# Reshaping a nanobody against a YlxP-like protein

Target, a YlxP-like protein from Planctomycetota: MATTLGLLHLEFRIAGASSLKDKRRSVKSFKDRLAARRNVSVAEVEAQDDHRRAVVAVAMVGSDRRYVEGALQQIVNEAVAYRDMVLVEHELEWL

Starting nanobody: QLQLVESGGGLVQAGGSMRLSCAASRNFGIAIMGWHRQAPGKQRELVAKILEKYPYYADSVKGRFTISRDNTKNTVYLQMNSLKVEDTAVYYCAALHKLETEPYWGQGTQVTVSS

The target site joined a helical face, including Gln73, Val76, Val80 and Ala81, to strands carrying Arg13 and Val86 through His90, with Ala15 in a neighbouring loop. The nanobody's CDR2 bridged helix and strand, while CDR1 and CDR3 met the strands.

All structures and outcomes here were computed, not measured. Numbering is sequential along each chain, and residues belong to the nanobody unless marked as the target's.

## Trial 1

Glutamine went in place of Glu52, which hydrogen-bonded to target His90, and phenylalanine in place of Leu96, which rested on target Val86. The predicted verdict was detrimental. No reliable binding pose emerged, so contacts could not explain why.

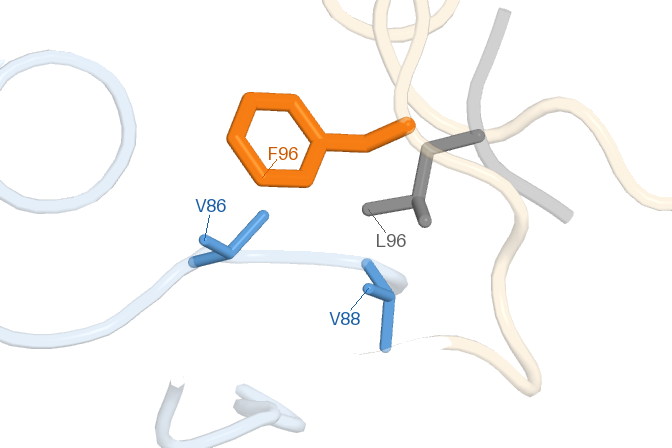
Phenylalanine (new, orange) in place of Leu96 (old, gray), with target Val86 and Val88 (blue). In every panel, a dashed line is a polar contact in that particular model; the description keeps to bonds found in a majority of the models.

## Trial 2

Phenylalanine in place of Leu96, the partner of target Val86, came with serine in place of Thr101, which grazed target Ala15. In their presence, modelled binding appeared diminished. The pose was uncertain, and neither substitution could be blamed individually.

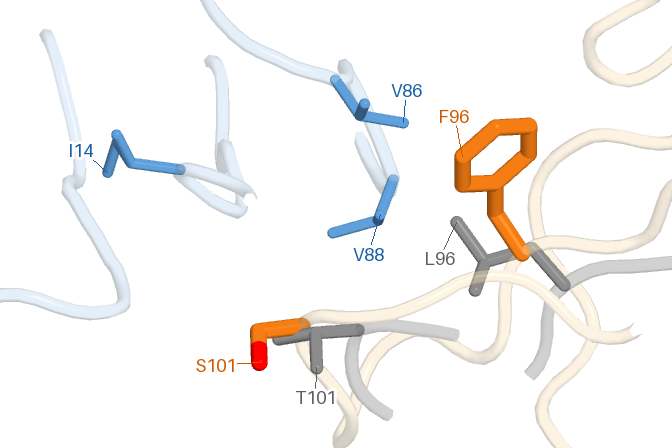
Ser101 and Phe96 substitutions, with target Ile14, Val86 and Val88.

## Trial 3

Glutamine in place of Glu52, which bonded to target His90, accompanied arginine in place of Lys98, whose backbone hydrogen-bonded to target Arg13. The mutant was expected to bind less avidly than the running best. Arginine preserved the positive charge, yet the nanobody could not be placed reliably.

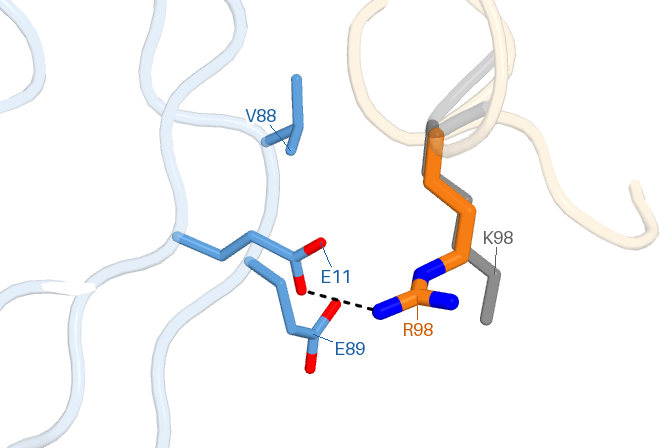
Arginine in place of Lys98, with target Glu11, Val88 and Glu89.

## Trial 4

Tyrosine went in place of Lys49, which lay against target Val80 and hydrogen-bonded to its backbone, and arginine in place of Lys98, beside target Arg13. As a whole, the variant was predicted to bind less tightly than the running best. Its pose was unresolved, leaving loss of the Lys49 bond only a possible cause.

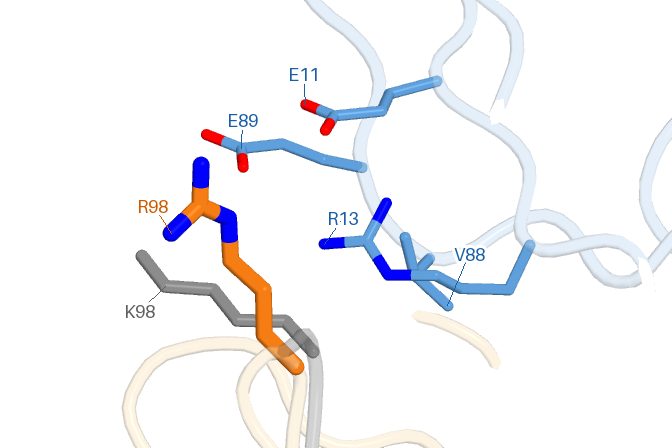
Arginine in place of Lys98, overlaid on the earlier pose, with target Glu11, Arg13, Val88 and Glu89.

## Trial 5

This trial put asparagine in place of Tyr56, which covered target Ala81, and tyrosine in place of Leu96, which met target Val86. The computed effect was detrimental. No dependable structure resulted, though small, polar asparagine may have covered the alanine poorly.

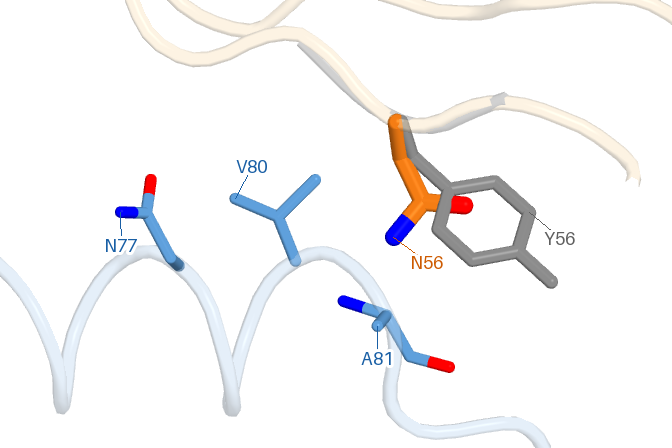
Asparagine in place of Tyr56, overlaid on the earlier pose, with target Asn77, Val80 and Ala81.

## Trial 6

Tyrosine went in place of Ile32, which brushed target Val86 and Leu87, and aspartate in place of Lys98, the partner of target Arg13. With both present, predicted binding appeared weaker. The geometry was uncertain, so repulsion between aspartate and nearby target Glu89 remained a conjecture.

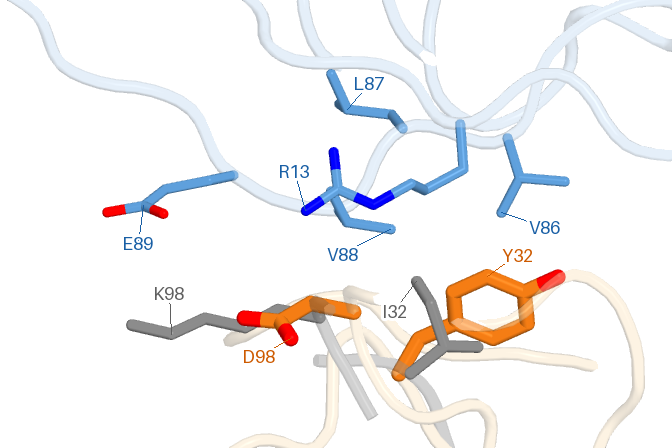
Asp98 and Tyr32 substitutions, overlaid on the earlier pose, with target Arg13 and Val86 through Glu89.

## Trial 7

Tryptophan in place of Tyr54, which contacted target Gln73, Val76 and His90, accompanied phenylalanine in place of Leu99, which skimmed target Arg13. The mutant was predicted to bind less avidly than the running best. Tryptophan may have crowded the helix, but there was no trustworthy pose to check.

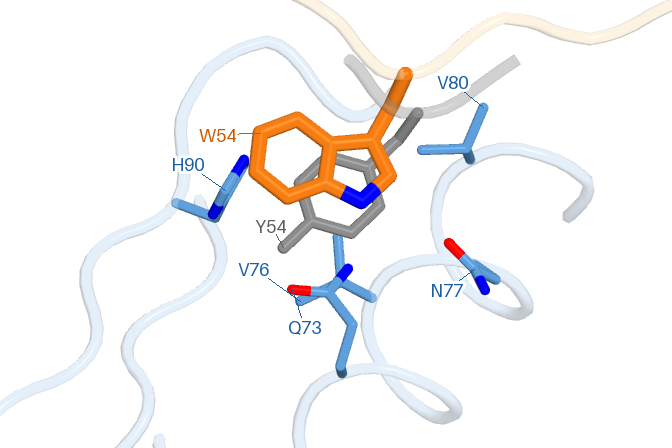
Tryptophan in place of Tyr54, with target Gln73, Val76 and His90.

## Trial 8

Arginine went in place of Leu51, which nestled against target Val80, Leu87 and Val88, and phenylalanine in place of Tyr54, beside target Gln73, Val76 and His90. Taken together, they were expected to loosen binding, and the starting design remained the running best. No clear pose formed; a charge plausibly suited the hydrophobic patch poorly.

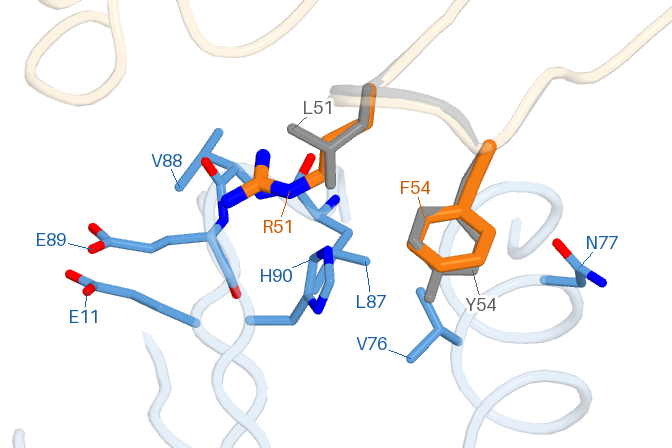
Arg51 and Phe54 substitutions, overlaid on the earlier pose, with target Val76 and Leu87 through His90.

## Trial 9

Tyrosine went in place of Leu51, which touched target Val80, Leu87 and Val88, and serine in place of Glu100, which grazed target Arg13. The predicted verdict was strongly beneficial, and the variant became the running best.

Tyr51 kept leucine's contacts, reached target Glu89 and His90, and hydrogen-bonded to both the backbone and side chain of that histidine. Glu52 lost its bond to target His90, Tyr54 traded that residue for target Asn77, and Thr101 settled against target Ala15. Ser100 stayed peripheral. A ring covering hydrophobic surface while delivering a hydroxyl to polar partners was the likeliest explanation, although neither substitution was tested alone.

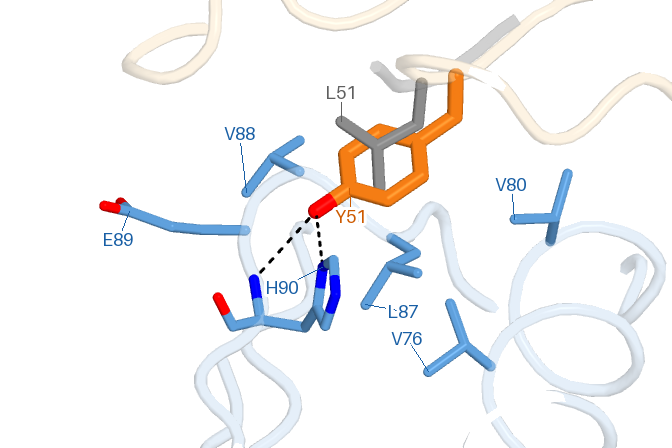
Tyrosine in place of Leu51, with target Val80 and Leu87 through His90.

## Trial 10

Valine went in place of Ile32 and phenylalanine in place of Leu96; both old residues leaned on target Val86. In their presence, modelled binding appeared enhanced, and both were carried forward.

Phe96 spread across target Arg13, Val86 and Val88, while Val32 only brushed the strand and Thr101 lost its packing against target Arg13. Phe96 had appeared in losing variants in trials 1 and 2, so context probably mattered: the smaller valine may have made room, or Tyr51 may have steadied the interface.

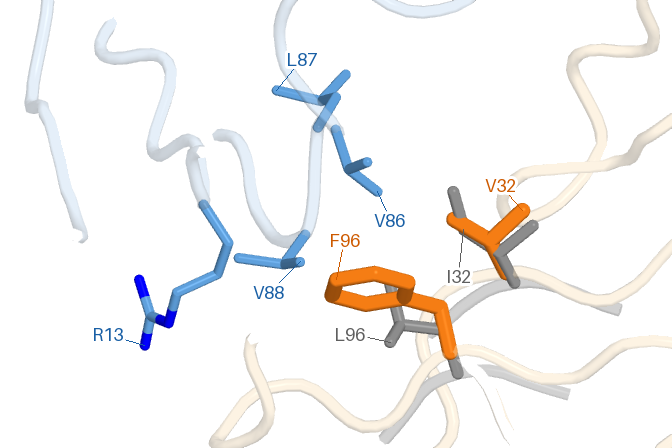
Phe96 and Val32 substitutions, with target Arg13 and Val86 through Val88.

## Trial 11

Valine in place of Ala31, which sat against target Val88, came with tyrosine in place of Leu99, which skimmed target Arg13. The mutant was expected to bind less avidly than the running best. Both new residues kept the old contacts, leaving the decline unexplained.

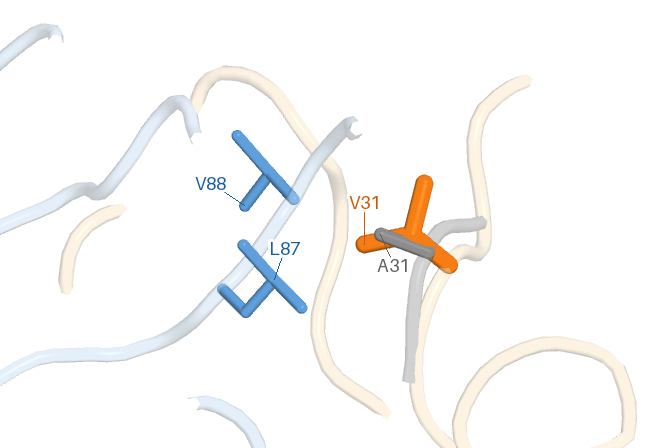
Valine in place of Ala31, with target Leu87 and Val88.

## Trial 12

Glutamate went in place of Phe28 and tyrosine in place of Pro103; neither old residue touched the target consistently. As a whole, the variant was predicted to bind more tightly, and it became the running best.

Tyr103 and Phe96 both reached target Ala15, Thr101 regained target Arg13, and Tyr54 shifted from target Asn77 back to His90. Aromatic cover for the alanine's methyl group may have helped. Glu28 made no lasting contact, though an indirect contribution remained possible.

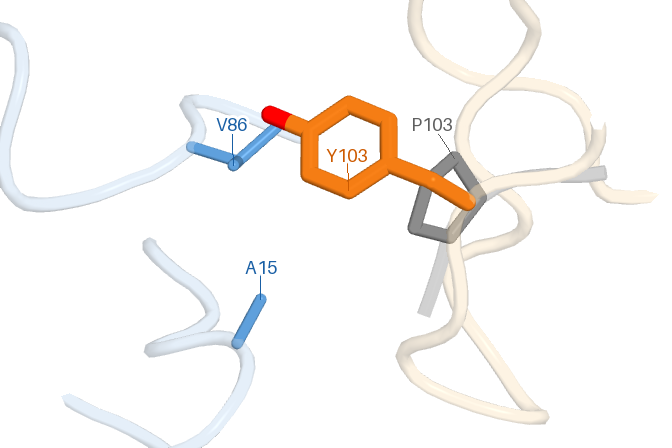
Tyrosine in place of Pro103, with target Ala15 and Val86.

## Trial 13

Phenylalanine went in place of Tyr51, which hydrogen-bonded to target His90, and serine in place of Glu52, which only grazed that histidine. The computed verdict was detrimental. Phe51 preserved the packing but, lacking a hydroxyl, lost the hydrogen bonds, a likely cost. Phe96 and Tyr103 also slipped off target Ala15.

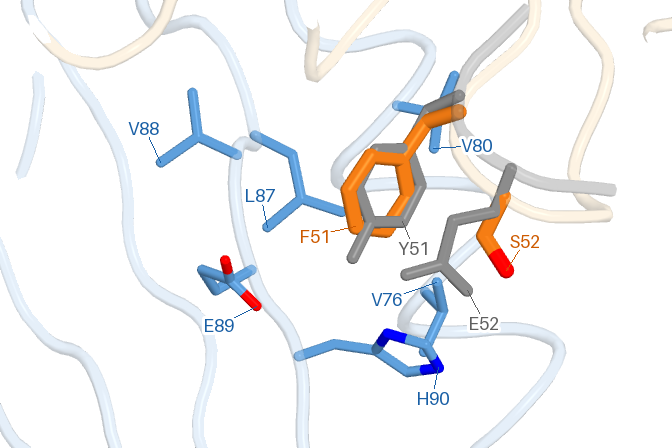
Phe51 and Ser52 substitutions, with target Val80 and Leu87 through His90.

## Trial 14

Phenylalanine in place of Tyr51, the partner of target His90, accompanied leucine in place of Tyr56, which covered target Ala81. With these present, predicted binding appeared diminished.

Leu56 still met target Ala81, but Phe51 again lacked the hydrogen bonds and Tyr103 left target Ala15. Glu52 regained its bond to target His90, apparently without compensating. Both Phe51 variants thus pointed to the hydroxyl's value, though neither isolated it.

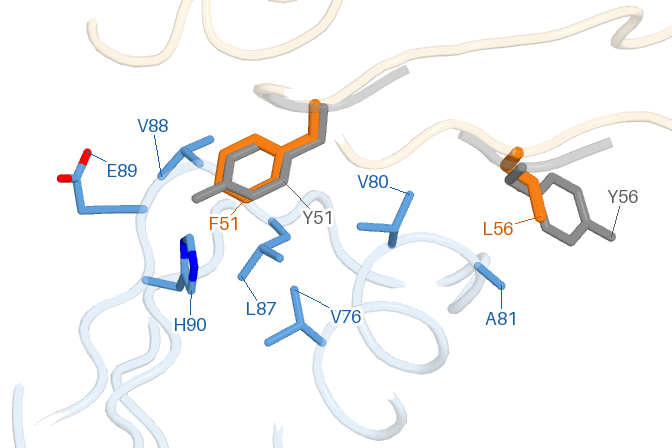
Phe51 and Leu56 substitutions, with target Val80, Ala81 and His90.

## Trial 15

Asparagine went in place of Tyr54, which hydrogen-bonded to target Gln73 and lay against target Val76 and His90, and lysine in place of Tyr103, which covered target Ala15. The mutant was expected to bind far less avidly than the running best.

Asn54 instead bonded to target Asn77 and touched target Val80, while Lys103 found no stable partner. Packing of Lys98 against target Val88 and Thr101 against target Arg13 also disappeared. Removing rings from both the helix and loop sides probably cost more than the new bond repaid.

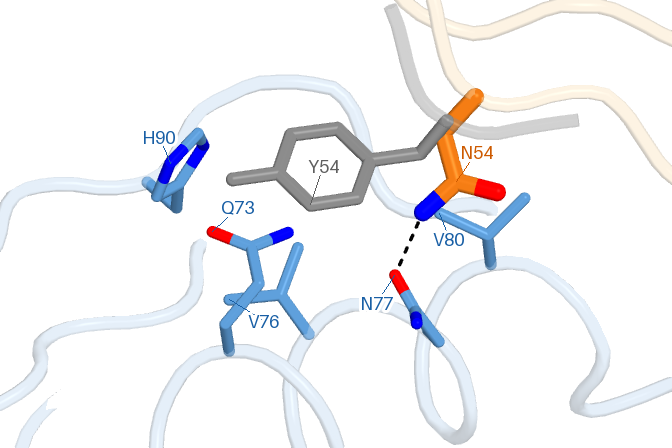
Asparagine in place of Tyr54, with target Gln73, Val76, Asn77, Val80 and His90.

## Trial 16

Phenylalanine went in place of Ala31 and tyrosine in place of Lys98. Both old residues touched target Val88, and the lysine's backbone bonded to target Arg13. Taken together, the substitutions were predicted to make binding far looser than in the running best. Phe31 kept its contact, but Tyr98 disengaged, perhaps because two bulky rings competed for space.

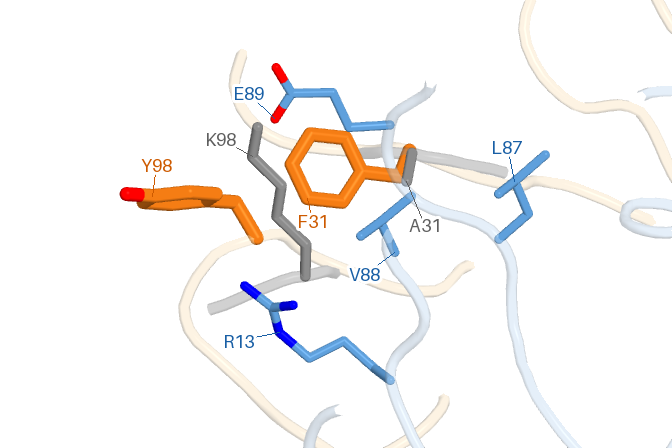
Tyr98 and Phe31 substitutions, with target Arg13 and Leu87 through Glu89.

## Trial 17

Threonine in place of Glu52, which brushed target His90, came with tyrosine in place of Lys98, which engaged target Arg13 and Val88. The predicted verdict was strongly detrimental. Thr52 had no consistent partner, but Tyr98 retained lysine's contacts, so contacts explained little. Losing a positive charge near target Glu89 may have mattered, although the arginine variants had kept it and also fared worse.

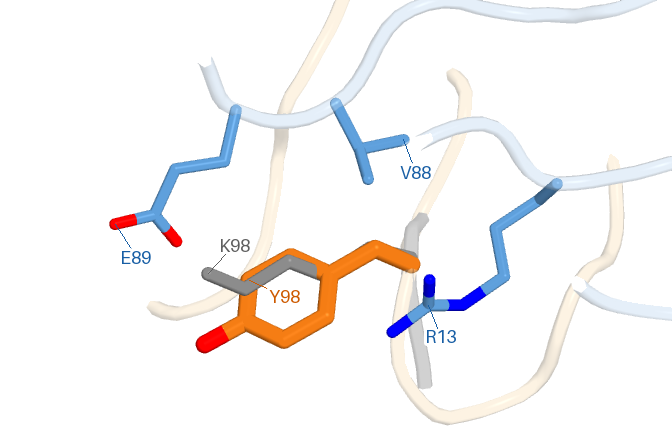
Tyrosine in place of Lys98, with target Arg13, Val88 and Glu89.

## The resulting design

The overall best came from trial 12: QLQLVESGGGLVQAGGSMRLSCAASRNEGIAVMGWHRQAPGKQRELVAKIYEKYPYYADSVKGRFTISRDNTKNTVYLQMNSLKVEDTAVYYCAAFHKLSTEYYWGQGTQVTVSS

It carried Glu28, Val32, Tyr51, Phe96, Ser100 and Tyr103, had a confidently modelled interface, and was predicted to bind far better than the starting nanobody.

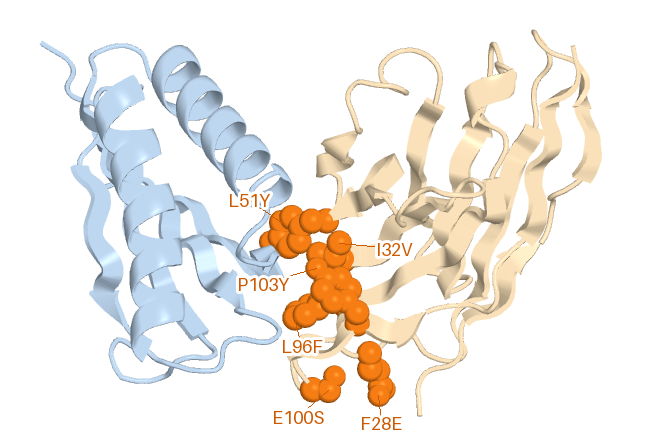
The final complex, with the target pale blue, the nanobody pale orange and the substituted side chains as orange spheres.

## What this target wants from a binder

The predictions favored aromatic cover of the target's small hydrophobic residues, anchored by hydrogen bonds. In CDR2, that meant tyrosine at 51, spanning target Val80, Leu87 and Val88 while bonding to target His90, with Lys49, Tyr54 and Tyr56 retained along the helix. In CDR3, they favored phenylalanine at 96, paired with the smaller valine at 32 in CDR1, lysine at 98 beside target Arg13 and Val88, and tyrosine at 103 over target Ala15.

They disfavored variants that put phenylalanine or arginine at 51, enlarged Ala31 or Leu99, or replaced Lys49, Glu52, Tyr54, Tyr56 or Lys98. Because every substitution came paired with another, these preferences described combinations, and the same residue could appear in a losing design in one setting and a winning design in another.